Q: The target is FK506-binding protein: MGGLIIEDLQEGFGKEAVKGKEITVHYTGWLENGTKFDSSLDRRQPLTITLGVGQVIKGWDEGFGGMKEGGKRKLTIPSEMGYGAHGAGGVIPPHATLIFEVELLKVYE

The starting nanobody, numbered sequentially along its chain, is: EVQLVESGGGVVQPGGSLRLSCVASRITSGLNFVAWYRQTPGNQRDWLATIDRLGIQNYADSVKGRFTVSRDNAKNTVYLQMNSLRPEDTALYYCRDNNRPYWGQGTLVTVSS

Here is the predicted structure of the unmutated complex.
Amino acid sequence: MGGLIIEDLQEGFGKEAVKGKEITVHYTGWLENGTKFDSSLDRRQPLTITLGVGQVIKGWDEGFGGMKEGGKRKLTIPSEMGYGAHGAGGVIPPHATLIFEVELLKVYE
Amino acid sequence: EVQLVESGGGVVQPGGSLRLSCVASRITSGLNFVAWYRQTPGNQRDWLATIDRLGIQNYADSVKGRFTVSRDNAKNTVYLQMNSLRPEDTALYYCRDNNRPYWGQGTLVTVSS
């Protein structure tokens, strides 16, 4: 089964993202065909989540682990760690592999 | 300034049900990534459920199967349907748009003994 691919684009130097902590991120997501389906940068509104608790897709919960503030990653997320066989409301097709570029802005205590 | 306002709390018996509402106090854009939390005195807020812009729902194990999150985008409202309530569900309940992560006042749910 294809797994999560994590590529570090830029190393951060601040606090490390660990399970149970809130983090604030910017992200842009594409389908494999290059179609952008979402971007927090386009809205100029970053997203704050609790890491590792299932609040977000599994590819994010695992893909942000170990990132430090200021870091950037490319995540290639197989469908079983994303939206699965069902996709999401006509925006994410069934069985879609997702590509995200993400930036870790802040880790909270 | 965008803040969500929680309502619908009250006192119920064990096994009972409540529906909480989470309404944008000011409509400047649609709701994005909304999460429900609860807090008991002396503890941190615990995440319960999330509904994203696409309508995808996620639940903490402690409430899975008993709580259902839903959204009505025309009303800028997110709901938390709570069934089979237990005394340990007694808490102050919050919703938060995690793209604009400000806390409201919360709505109190008390499940009697």
């Amino acid at each position: 089964m294809g797994g999560l691919i994590i590529e570090d684009l830029q190393e951060g130097f601040g606090k490390e993202a660990v399970k149970g902590k809130e983090i604030t991120v910017h992200y842009t997501g594409w389908l494999e065909n290059g179609t952008k389906f979402d971007s927090s940068l386009d809205r100029r509104q970053p997203l704050t989540i609790t890491l590792g608790v299932g609040q977000v897709i599994k590819g994010w919960d695992e893909g942000f682990g170990g990132m430090k503030e200021g870091g950037k990653r490319k995540l290639t997320i197989p469908s079983e760690m994303g939206y699965g066989a069902h996709g999401a409301g006509g925006v994410i097709p069934p069985h879609a592999t997702l590509i995200f570029e993400v930036e870790l802005l802040k880790v909270y205590e | 300034e965008v803040q969500l306002v929680e309502s619908g709390g009250g006192v119920v018996q064990p096994g009972g049900s409540l529906r909480l509402s989470c309404v944008a106090s000011r409509i400047t854009s649609g709701l994005n990534f909304v999460a429900w939390y609860r807090q008991t005195p002396g503890n941190q807020r615990d995440w319960l459920a999330t509904i994203d812009r696409l309508g995808i729902q996620n639940y903490a194990d402690s409430v899975k199967g008993r709580f259902t999150v839903s959204r009505d985008n025309a009303k800028n409202t997110v709901y938390l349907q709570m069934n089979s309530l237990r005394p340990e569900d007694t808490a102050l309940y919050y919703c938060r748009d995690n793209n604009r992560p400000y806390w409201g006042q919360g709505t109190l749910v008390t499940v009697s003994s």

A: Every structure and every effect on binding described here is a computed prediction, with no measurement behind it.

Q: What does T28I do in the binder's CDR1, where the threonine makes no steady contact with the target?

A: It is predicted to bind more tightly and becomes the baseline. The isoleucine has no lasting contact either, so the interface offers no explanation. An effect on the loop's shape is possible.

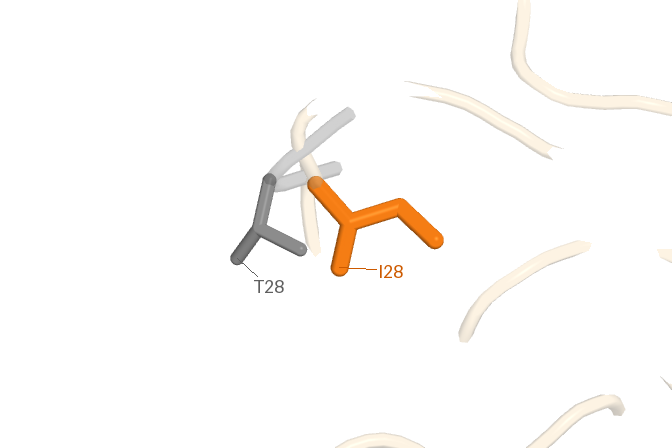
The T28I site has no target residue near enough to draw; close-ups show old side chains in gray, new ones in orange and target residues in blue. Each close-up shows one of several predicted models, with close polar atoms joined by dashes; the description keeps to bonds found in a majority of the models.

Q: In CDR2, I56 rests against the target's Y83 and A88. What happens with I56A?

A: The prediction is essentially unchanged, and the baseline stays. Alanine still touches Y83 but gives up A88, and the binder's N99 leaves target Q45. Meanwhile, binder D52 gains a hydrogen bond to Y83, and binder L54 forms a backbone hydrogen bond with target G89. These gains and losses may cancel.

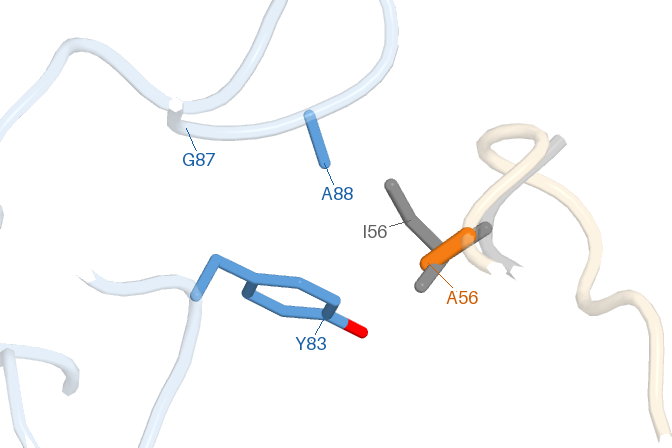
I56A is shown with target residues Y83, G87 and A88.

Q: The binder's D52, also in CDR2, only grazes target Y83. How does D52N fare?

A: It is disfavored by the calculation and is not kept. Asparagine is similar in size and grazes Y83 in the same way. Removing the charge brings no new interaction here, but the contacts do not account for the loss.

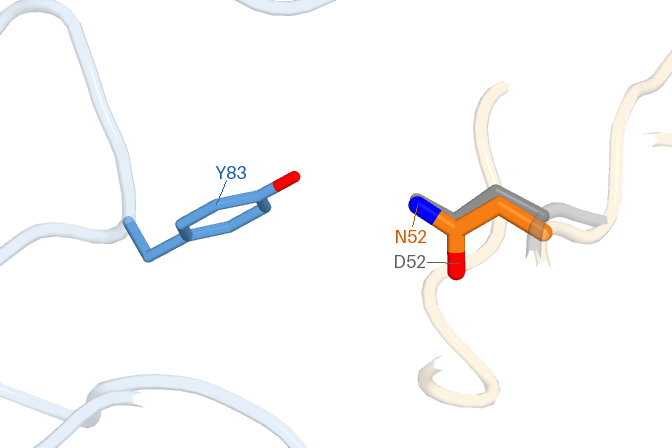
D52N is shown beside target Y83.

Q: What about P101G in CDR3, where the proline lies against target T48?

A: That is a predicted gain, and it joins the baseline. Glycine has no steady target contact, while binder F33 stops packing against target Q55 and binder N98 against T48. However, the binder's T50 now hydrogen-bonds to the backbone of Q55, and its N58 settles against that residue. A more flexible CDR3 may let the nanobody seat itself differently.

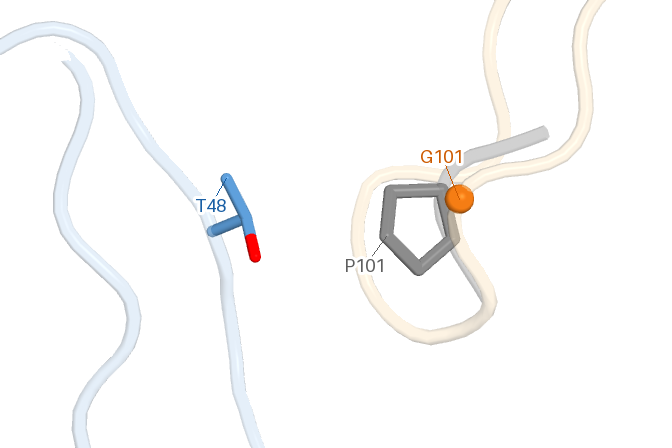
P101G is shown beside target T48.

Q: N99 in CDR3 touches target Q45 and hydrogen-bonds to the backbone of P46. What does N99W do?

A: The variant is predicted to bind far more weakly and is dropped. It has no reliable modelled placement, so its contacts are unknown. Tryptophan may be too bulky to sit beside this target loop and reproduce the small amide's hydrogen bond.

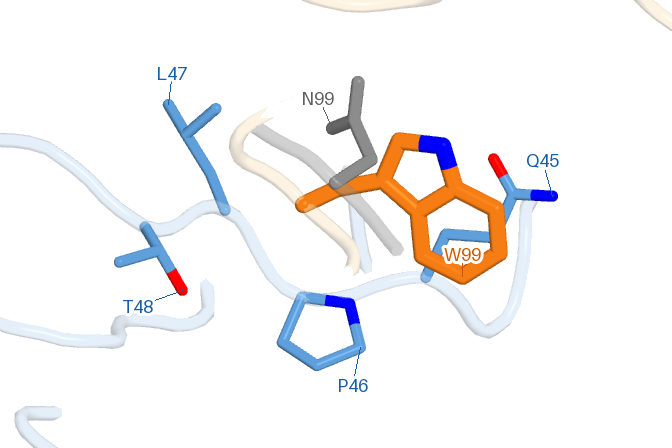
N99W is shown with target residues Q45, P46, L47 and T48.

Q: How does F33I/T50S/I56F fare? F33 in CDR1 contacts target L47, I49 and V56. In CDR2, T50 touches target Q55 and bonds to its backbone, while I56 contacts target Y83 and A88.

A: This is a large predicted loss, so the baseline stands. I33 reaches only L47, and S50 merely brushes target G54 and Q55. F56 spreads across target Q55, V56, I57 and Y83. Some contacts appear elsewhere, including binder L54 against target F37, but the hydrogen bonds from binder Y37 to Q55 and binder N32 to Q45 disappear. Poorer hydrophobic coverage and lost polar anchors are plausible causes, though no single swap can be blamed.

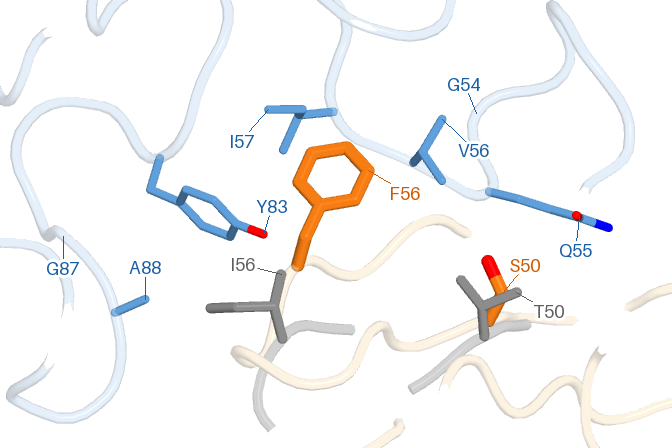
I56F and T50S are shown with target residues including G54, Q55, V56, I57 and Y83.

Q: And L54Q/I56V in CDR2? L54 lightly touches target Y83, A88, G89, V91 and I92, and I56 still rests on Y83 and A88.

A: The pair is strongly disfavored and is discarded, with no dependable pose to inspect. Since even alanine is tolerated at 56, suspicion falls on putting a polar glutamine beside a largely hydrophobic patch. Neither swap is tested alone, however.

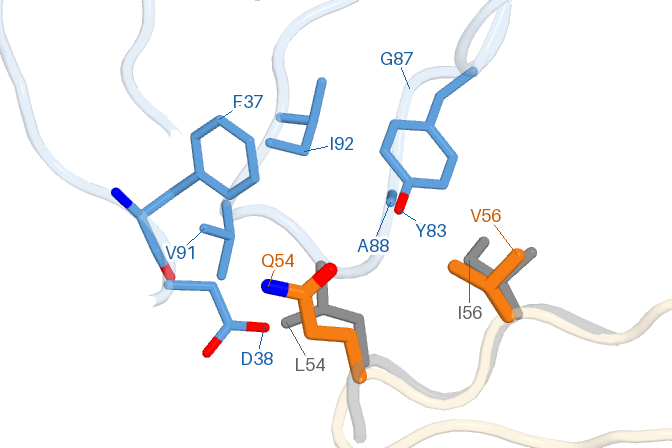
L54Q/I56V is laid onto the baseline's pose, with target residues including F37, Y83, A88, V91 and I92.

Q: What comes of N32W/T50Q/N99W? N32 in CDR1 hydrogen-bonds to target Q45, while T50 and N99 bond to the backbone of target Q55 and P46, respectively.

A: Much weaker binding is predicted, and none of the swaps is kept. The model cannot place this variant with confidence. Three compact hydrogen-bonding residues all become larger, but N99W alone is already very harmful in the predictions, so this says little about the other two.

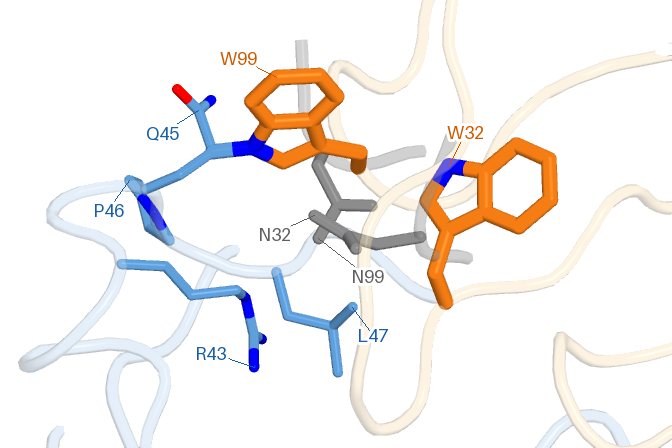
N99W and N32W are shown with target residues R43, Q45, P46 and L47.

Q: R53 in CDR2 forms a salt bridge with target D38, yet also lies against the like-charged target R43. What happens on reversing its charge with R53E?

A: The calculation disfavors it heavily, and arginine stays. Glutamate makes a salt bridge with R43 but now sits close to the negative D38, exchanging one repulsion for another. The packing against R43 also goes. This spot may accommodate a long arginine better than a shorter acid.

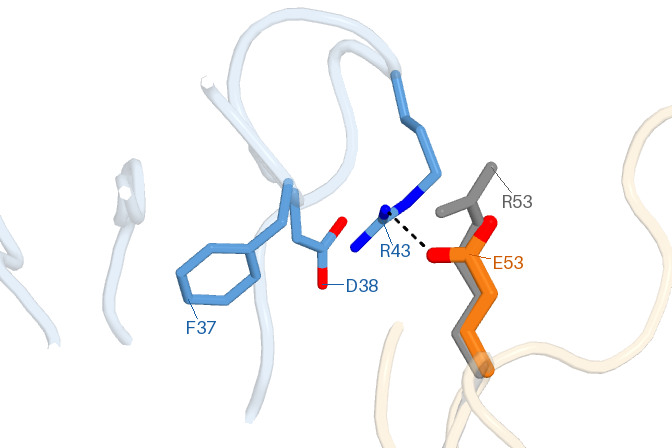
R53E is shown with target residues F37, D38 and R43.

Q: N98 in CDR3 pairs backbone to backbone with target T48, and its side chain also bonds to the T48 backbone. What does N98A do?

A: It is predicted to be very harmful and is left out. The backbone pairing survives, but the side-chain bond is gone, and binder N99 no longer packs against target Q45. The amide probably helps hold CDR3 along this target strand, which a methyl group cannot do.

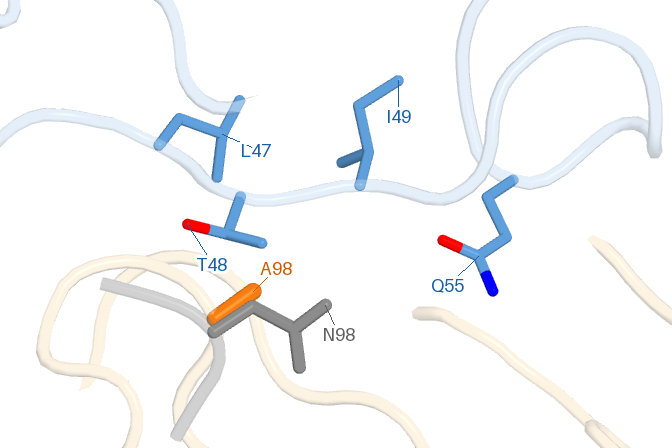
N98A is shown with target residues L47, T48, I49 and Q55.

Q: What about D52N/I56A together? In the baseline, D52 grazes target Y83, and I56 touches Y83 and A88.

A: The combination is predicted to bind more tightly, and both swaps enter the baseline. N52 hydrogen-bonds to Y83, and A56 stays against that ring. Binder L54 gains a backbone bond to target G89 and packs against I92.

Separately, D52N is a predicted loss and I56A is neutral. Trimming position 56 may let CDR2 settle where the asparagine becomes useful. The single swaps predate P101G, though, so that background may also matter.

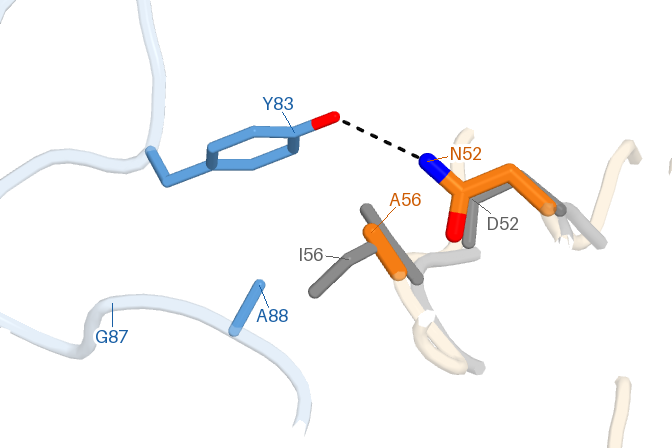
I56A and D52N are shown with target residues Y83, G87 and A88.

Q: S29 in CDR1 has no steady contact with the target. How does S29P fare?

A: It is predicted to be harmless but no better, so it is not adopted. Proline makes no lasting contact either. The loop apparently tolerates a more restricted backbone here.

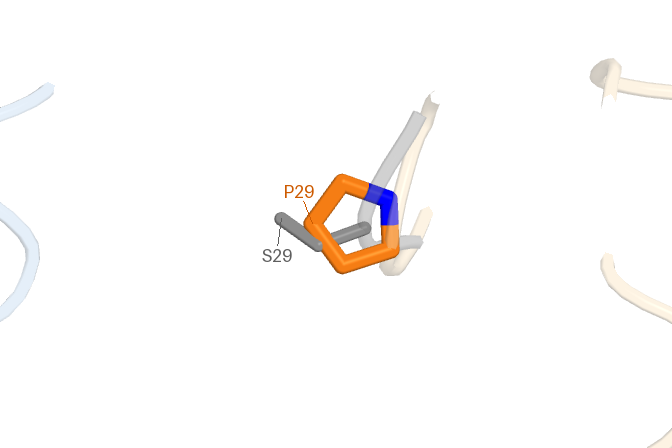
The S29P site is shown, with no target residue near enough to draw.

Q: The binder's A56 now touches target Y83. What does enlarging it with A56L do?

A: Predicted binding is about the same, and alanine stays. Leucine also contacts Y83. Binder L54 gains packing against that ring but loses its backbone bond to target G89, which may be an even trade. Position 56 evidently need not be tiny.

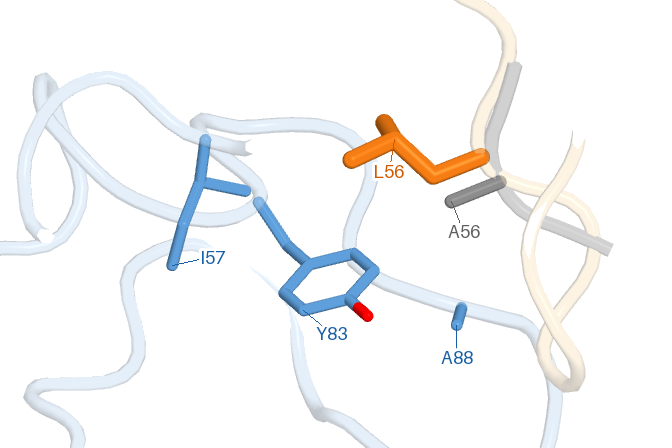
A56L is shown with target residues I57, Y83 and A88.

Q: And N32R/L54V? N32 touches target R43 and bonds to Q45, while L54 contacts target A88 and I92 and bonds to the G89 backbone.

A: The predicted loss is large, and the baseline is unchanged. R32 loses the Q45 bond and puts a positive charge against R43. V54 keeps the G89 bond but touches target V91 in place of A88 and I92. Charge repulsion, the missing bond and valine's shorter reach could each contribute.

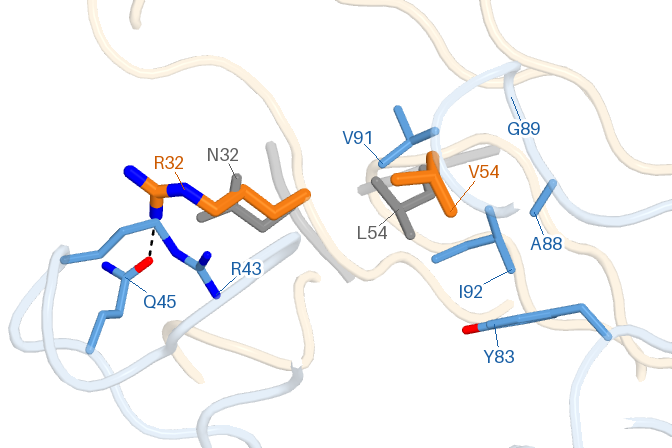
L54V and N32R are shown with target residues including R43, Q45, A88, G89, V91 and I92.

Q: What happens with N32V/T50S/N52K? The original residues hydrogen-bond to target Q45, the Q55 backbone and Y83, respectively.

A: This variant is predicted to bind much more weakly and is set aside. Its position on the target is too uncertain to describe. Valine has no hydrogen-bonding side chain, serine lacks threonine's methyl group, and lysine adds length and charge, but their effects cannot be separated.

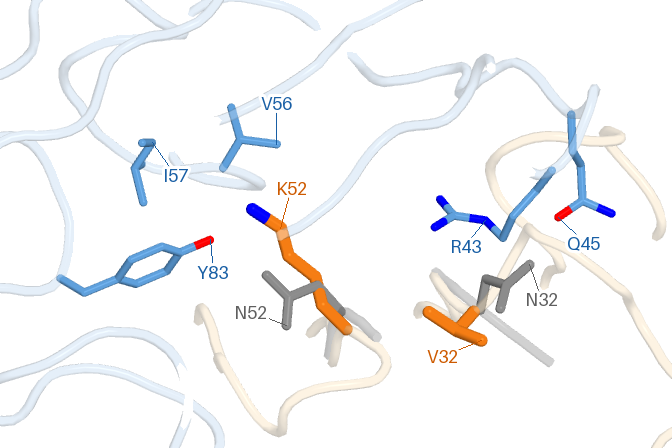
N32V and N52K are laid onto the baseline's pose, with target residues R43, Q45, V56, I57 and Y83.

Q: How does S29P/G30R/Q57P fare? S29 and G30 are in CDR1, Q57 is in CDR2, and none holds a steady target contact.

A: It is favored by the calculation, and all three swaps are carried forward. The new residues have no lasting target contact either. Binder R53 even loses its salt bridge to target D38 and a hydrogen bond to the backbone of target F37, so the contacts do not explain the gain. Adding prolines and replacing a glycine may stiffen the loops. S29P alone is neutral, which points toward the other swaps or the combination.

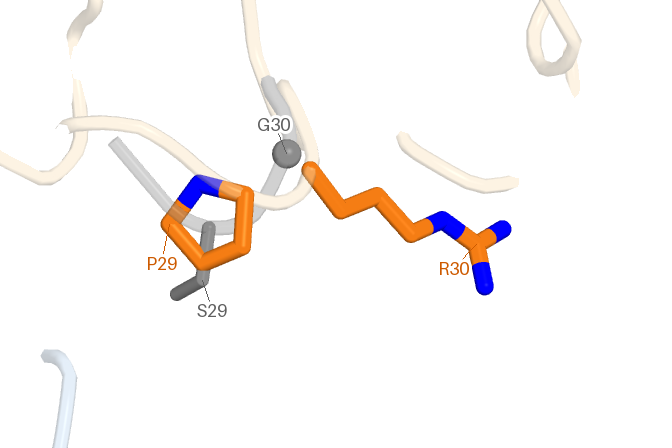
S29P and G30R are shown, with no target residue near enough to draw.

Q: Which design is best overall?

A: The one carrying T28I/S29P/G30R/D52N/I56A/Q57P/P101G is predicted to bind far more tightly than the start, with a confidently modelled interface. Its sequence is: EVQLVESGGGVVQPGGSLRLSCVASRIIPRLNFVAWYRQTPGNQRDWLATINRLGAPNYADSVKGRFTVSRDNAKNTVYLQMNSLRPEDTALYYCRDNNRGYWGQGTLVTVSS

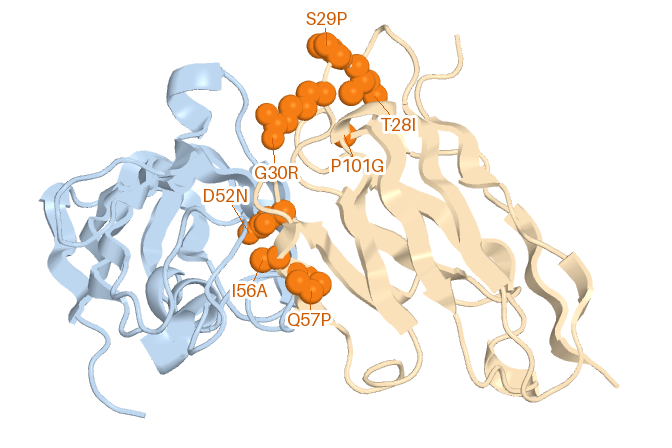
The final complex is shown with the target in pale blue, the binder in pale orange and the side chains that differ from the start as orange spheres.

Q: What does this target want from a binder?

A: The predictions favor compact polar side chains at its hydrogen-bonding sites. Binder N98 bonds to the backbone of target T48 and N99 to that of P46, and replacing either is costly. Binder N32 meets Q45, and N52 meets Y83, with alanine or leucine at binder position 56. Target Q55 is surrounded by the binder's Y37, W47, T50 and N58, and binder R96 pairs with target E22.

The modelled hydrophobic contacts come from an aromatic F33 against target L47, I49 and V56, and from L54 against target F37, A88 and I92. Both look worth keeping, although they are only changed alongside other residues. Arginine is favored over glutamate at binder position 53, even though the best design lacks the D38 salt bridge.

The predictions argue against tryptophan at binder position 99, alanine at 98 and glutamate at 53, and more tentatively against replacing N32 or T50 or making position 54 shorter or polar. They favor keeping these anchors while varying nearby loop positions, singly and together, since several gains come from residues with no steady target contact.